Q: The target is the regulatory protein ArsR from Burkholderiales: MPSTSPSLPRPSSAAPPPLDPQALRQAAVQAVARLKVLANEDRLLLLCQLSQGEMCVSELEACLDIRQPTLSQQLGVLRRQGVVATRREGKNIHYRVADPALLEVLAVLYRLYCPKE

The starting design is a 92-residue minibinder: NNLTPAQRRRFNEFFDEFIGLLRFLALLIQDMVRAGGSDIAHLRDMLQTLQQLFRFFVRHLVRKGYMNAQNVRDARELRRLFREVQREIDAN

Folding the sequences together gives this model.
Amino acid sequence: MPSTSPSLPRPSSAAPPPLDPQALRQAAVQAVARLKVLANEDRLLLLCQLSQGEMCVSELEACLDIRQPTLSQQLGVLRRQGVVATRREGKNIHYRVADPALLEVLAVLYRLYCPKE
Amino acid sequence: NNLTPAQRRRFNEFFDEFIGLLRFLALLIQDMVRAGGSDIAHLRDMLQTLQQLFRFFVRHLVRKGYMNAQNVRDARELRRLFREVQREIDAN
């Protein structure tokens, strides 16, 4: 008969999580893995811009201070990770954010980054 | 101060959501360290991810002049939590 259990996690902020500690732990692992995409300044700014709508490379280059070839390389990484999806229109490739959970986070981050809107 | 009163209220709401999310995740990492059984290198990488995001936004918000005294206090408290969790990770 086990005599003790580890202390139940009880965060002091935000609404209470589900009571199952293993499910909460897995959700945190998945959340942080998703946030790891955002732990790069270029990727964060790029995704914040794309959260406003679908854009091609030339439109992103006009809006962001990210130079080629870095812009195309970052978009490639995000596409391979499934964070963005593409649609071809003629010779242009248009990108959009494809991860709904990241869209929710990006909405908060955009408002924080640009509070005057 | 670069914000109107209405912008300040919205900013504080989103700032609190941002800080709250990072604090929540840091506390869960801390609980995982204390519980044992997790890959400590993975927990270190998770904390580093939170710290990188935190530093990026706080630097931007300071540079733009958006942080009031309460925002600064809340950011310092979170930074202290990050350091506490880091020490516990390093002890394992």

How does it sit?

A: Mainly through its first two helices. Binder F24, L25, L28, M32, M46 and T49 line the target helix spanning L24 to K36, while binder F11, F15, F18, F57 and L61 surround target L112. These structures and all the binding effects are computed predictions, and experiments might show something different.

Q: What happens with the binder mutant T49→D + L61→M?

A: It is predicted to bind far worse. In the parent sequence, T49 meets target V32, L35 and K36, and L61 meets target L112; the mutant cannot be placed reliably. A charge beside hydrophobic residues may be costly, but neither substitution is tested alone.

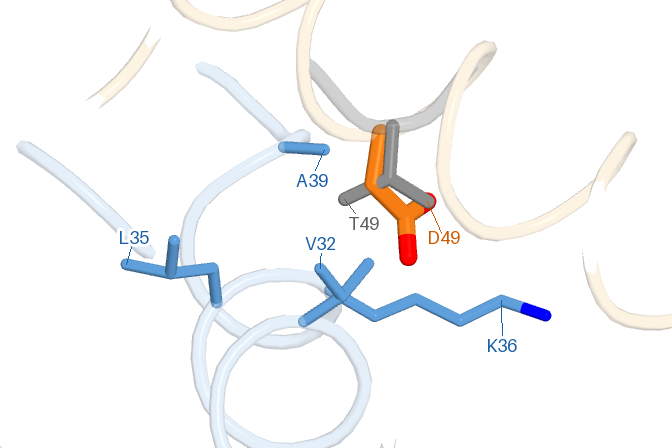
T49→D, overlaid on the parent pose near target V32, L35, K36 and A39, with the old side chain gray, the new one orange and target residues blue. These views use one predicted model apiece and draw its polar contacts as dashes; the text goes by what most predictions agree on, which may be fewer bonds.

Q: And L25→I?

A: The modelled interaction gets much weaker. This first-helix leucine rests against target A28 and V32, and with isoleucine no dependable arrangement emerges. Branching next to the backbone may spoil a close fit.

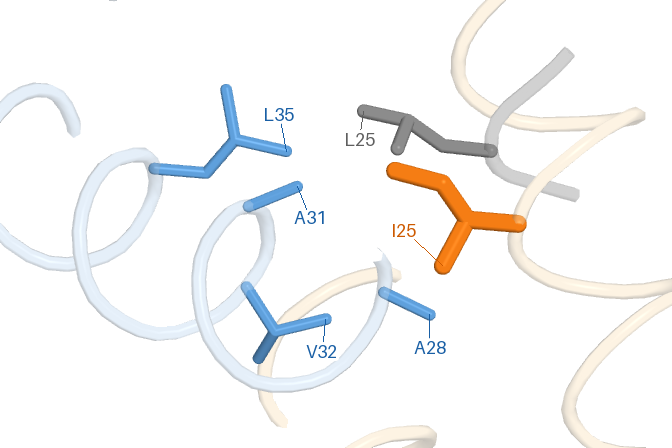
L25→I beside target A28, A31, V32 and L35.

Q: What about F24→V?

A: It is expected to hurt badly. The ring reaches target L24, whereas valine, probably too short, holds no lasting contact. The binder also shifts, losing packing against target R111, P115 and K116.

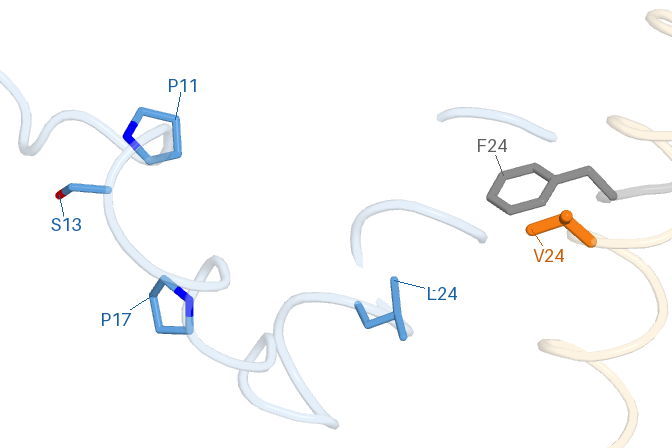
F24→V with target P11, S13, P17 and L24.

Q: How does R23→A fare?

A: It is predicted to bind far worse. This first-helix arginine has no stable partner on the target, yet the mutant's placement becomes uncertain. The contacts do not explain why.

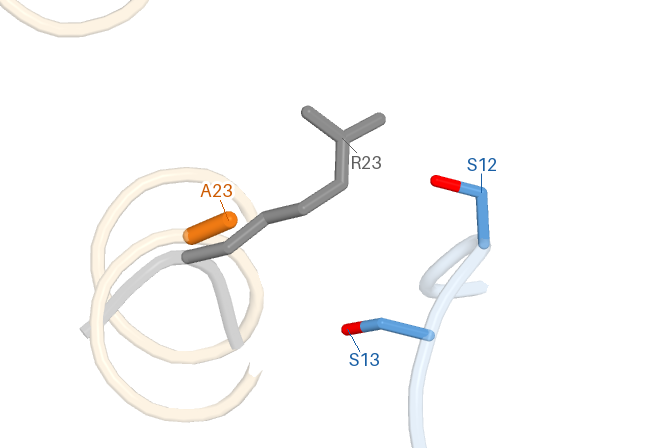
R23→A, overlaid on the parent pose near target S12 and S13.

Q: And G37→F?

A: The modelled interaction weakens sharply. The glycine lies in the loop between the first two helices without engaging the target, and the mutant has no reliable pose. The loop may need glycine's backbone freedom.

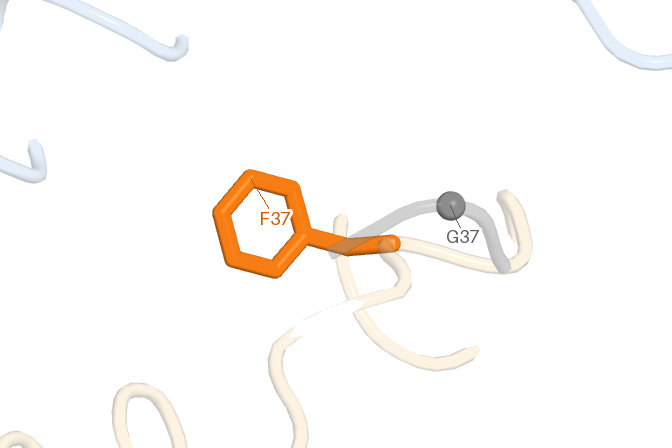
G37→F, with no target residue close enough to draw.

Q: What does N2→D + D31→R do?

A: The pair is expected to hurt greatly. Binder position 2 goes from grazing target K116 to forming a salt bridge with it, and position 31, previously without a steady partner, brushes target L24. These contacts do not explain the loss, and neither substitution can be singled out.

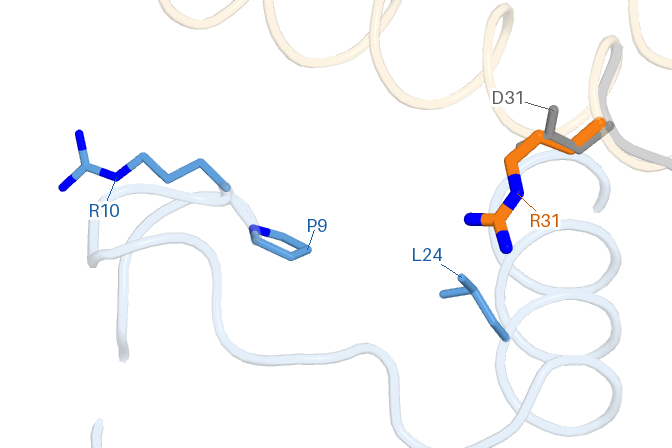
D31→R with target P9, R10 and L24.

Q: And G36→T + M46→I?

A: This mutant is predicted to bind much worse. Binder G36 is a loop residue with no lasting target contact, while M46, in the second helix, covers target V29 and V32. The mutant's position is uncertain; a strained loop or the loss of methionine's flexible reach could be responsible.

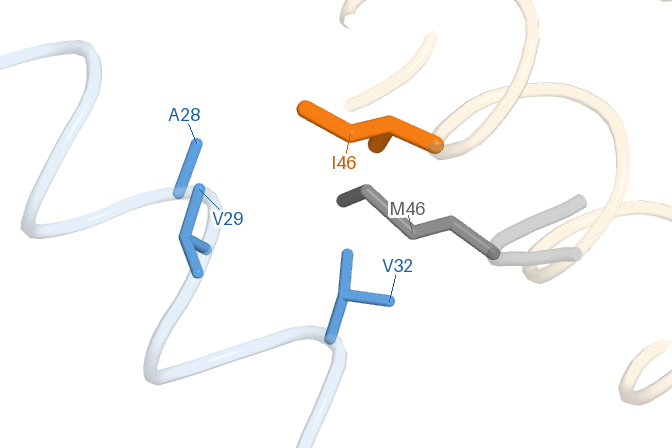
M46→I beside target A28, V29 and V32.

Q: What about S38→W?

A: It is predicted to bind better. The loop serine has no steady contact, whereas tryptophan lies against target Q22, R25 and Q26. Its broad ring probably extends the interface across these long side chains. This mutant becomes the parent sequence.

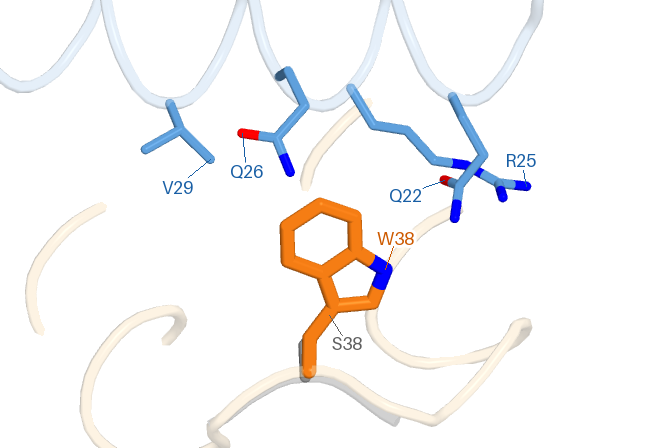
S38→W with target Q22, R25, Q26 and V29.

Q: How does D31→M fare?

A: The modelled interaction gets far weaker. In the new parent sequence, binder D31 forms a salt bridge with target R25. Methionine cannot supply that charge pairing, which may be why the mutant has no trustworthy placement.

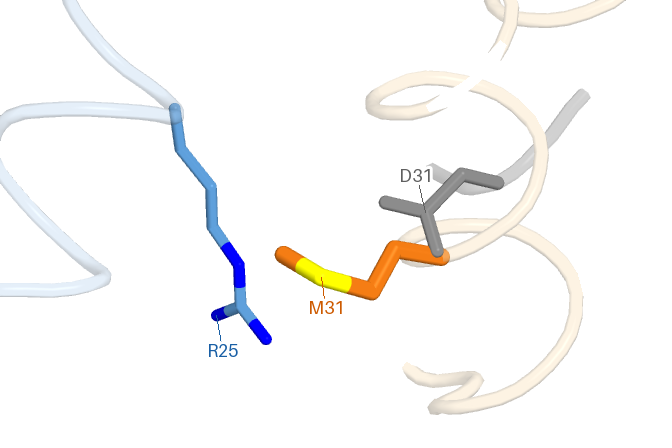
D31→M beside target R25.

Q: And D45→E?

A: It is expected to hurt. Either acid in the second helix forms a salt bridge with target K36, and binder Q7 even gains contact with target E117. The longer side chain may pair less comfortably, though the contacts show no clear cause.

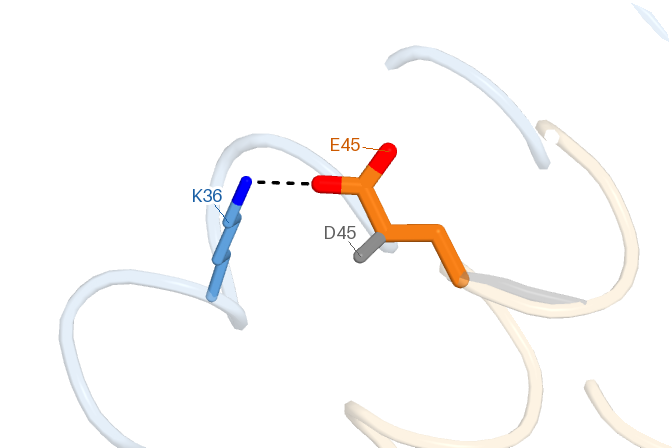
D45→E beside target K36.

Q: What happens with F14→A + F56→I?

A: The modelled interaction gets stronger. Binder F14 touches target V108, R111 and L112, and alanine keeps only L112. Position 56 moves from target E41 and L44 to A39, N40 and E41. Elsewhere, binder F15 picks up target L112, binder E17 forms a salt bridge with target R111, and binder H60 gains a hydrogen bond to target Y113. Smaller side chains may let the helices settle, but the credit cannot be divided. Both join W38 in the parent sequence.

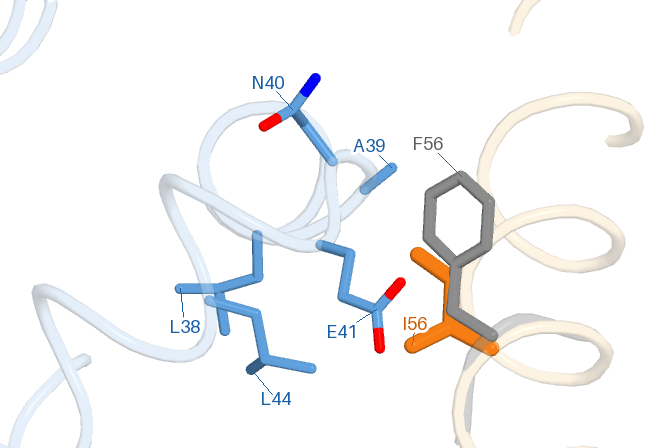
F56→I with target L38, A39, N40, E41 and L44.

Q: And N2→H?

A: Predicted binding is about the same. Both residues, near the binder's N-terminus, only skim target K116, so little seems to depend on them. The parent sequence keeps asparagine.

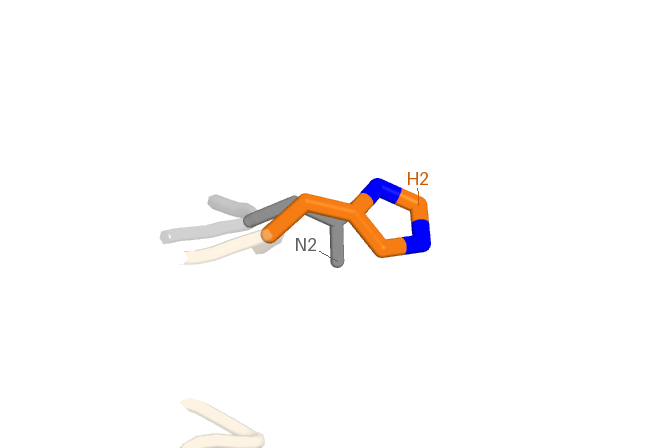
N2→H, with no target residue near enough to show.

Q: What about L28→V?

A: The modelled interaction is essentially unchanged. Valine keeps this first-helix position's contacts with target L24 and A28 and adds R25. Binder F24 gains target L24, but binder E17 loses its bridge to target R111. These changes may cancel, and leucine stays.

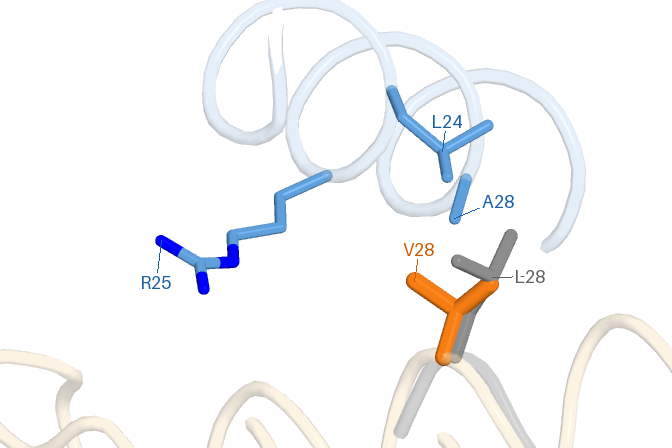
L28→V beside target L24, R25 and A28.

Q: And L3→F?

A: It is expected to make little difference. Either hydrophobic side chain in this loop leans on target P115 and K116, although with phenylalanine binder Q7 loses its packing and backbone hydrogen bond to target K116. The substitution is not carried forward.

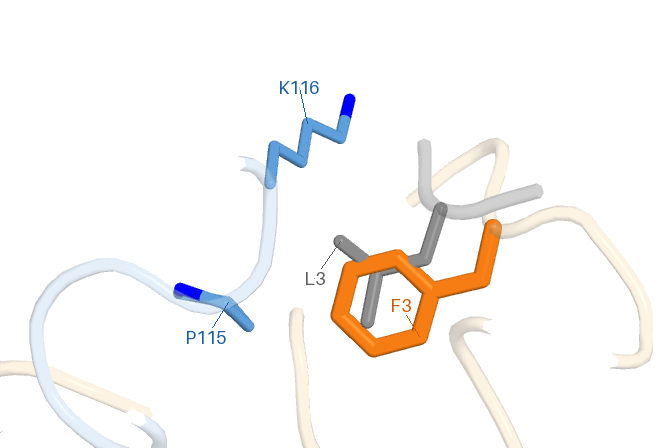
L3→F beside target P115 and K116.

Q: How does M32→Y fare?

A: It is predicted to bind far worse. Tyrosine still meets target R25, but the salt bridges from binder D31 to target R25 and binder E17 to target R111 disappear, and binder L28 leaves target A28. New contacts with target V29 and L35 do not compensate. The rigid ring may displace its first-helix neighbours.

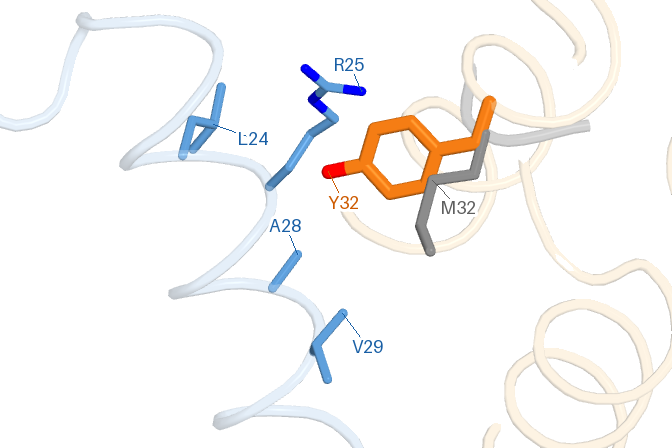
M32→Y with target L24, R25, A28 and V29.

Q: And V72→R?

A: Predicted binding stays roughly level. Neither residue engages the target from the third helix, though the bridge from binder E17 to target R111 is lost. The parent sequence retains valine.

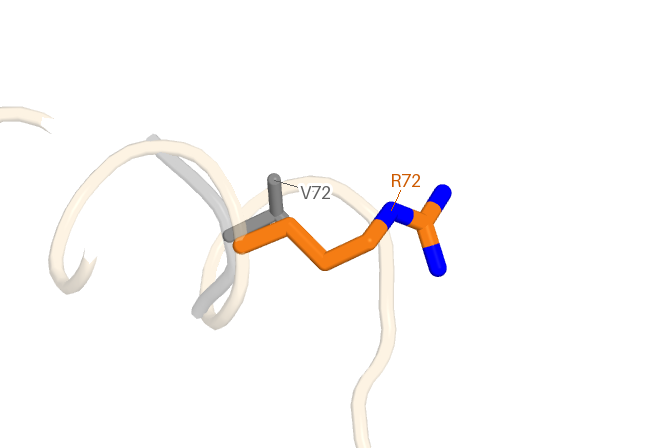
V72→R, with no target residue within drawing range.

Q: What does F11→Y do?

A: It is expected neither to help nor to hurt. Both rings sit against target L112 and P115 from the first helix, so the hydroxyl apparently adds little. Phenylalanine stays.

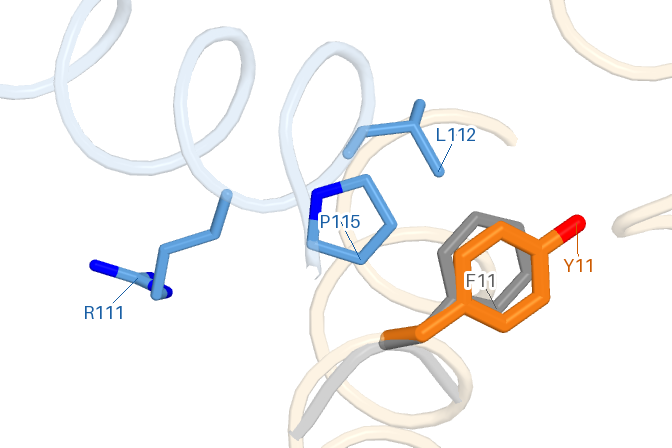
F11→Y with target R111, L112 and P115.

Q: And F57→V?

A: It is predicted to bind better. From the second helix, phenylalanine contacts target L44, L109, L112 and Y113, while valine keeps only Y113. Binder H60 loses its hydrogen bonds to that tyrosine, but binder F24 gains target L24 and binder L53 gains target L35. Removing bulk may improve the seating elsewhere, and the substitution is kept.

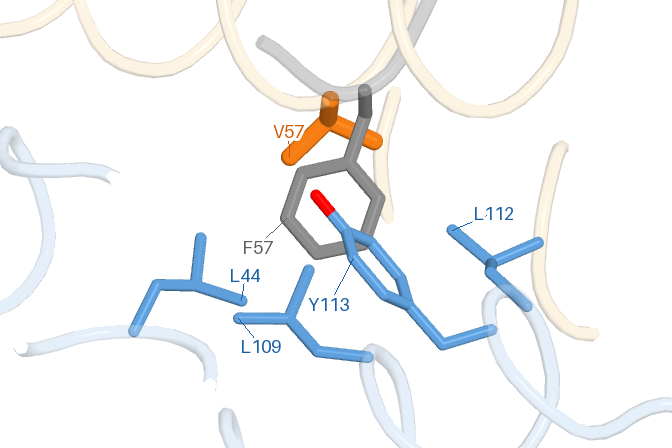
F57→V with target L44, L109, L112 and Y113.

Q: Which design comes out best overall?

A: The one carrying F14→A + S38→W + F56→I + F57→V, which has a confidently modelled interface and is predicted to bind far better than the start: NNLTPAQRRRFNEAFDEFIGLLRFLALLIQDMVRAGGWDIAHLRDMLQTLQQLFRIVVRHLVRKGYMNAQNVRDARELRRLFREVQREIDAN

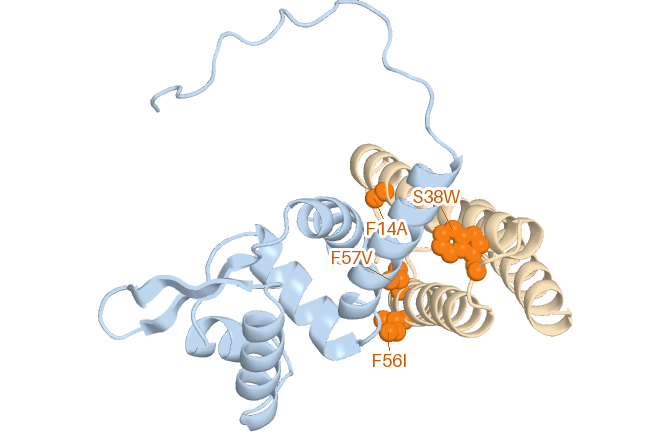
The final complex, with the target pale blue, the binder pale orange and side chains that differ from the start as orange spheres.

Q: What does this target want from a binder?

A: The predictions favor hydrophobic coverage of two regions. Along target L24 to L35, that means binder F24, L25, M32 and M46, with leucine or valine at 28, T49 alongside, and tryptophan at 38 reaching target R25 and Q26. Around target L112 and P115, it means phenylalanine or tyrosine at binder position 11, supported by F15, F18 and L61. Smaller side chains are favored at 57 and, as a pair, at 14 and 56. Aspartates at binder positions 31 and 45 suit target R25 and K36.

The predictions argue against valine at binder position 24, isoleucine at 25, tyrosine at 32, removing the charge at 31 or lengthening the acid at 45. They also favor keeping binder R23 and G37, even though neither steadily touches the target.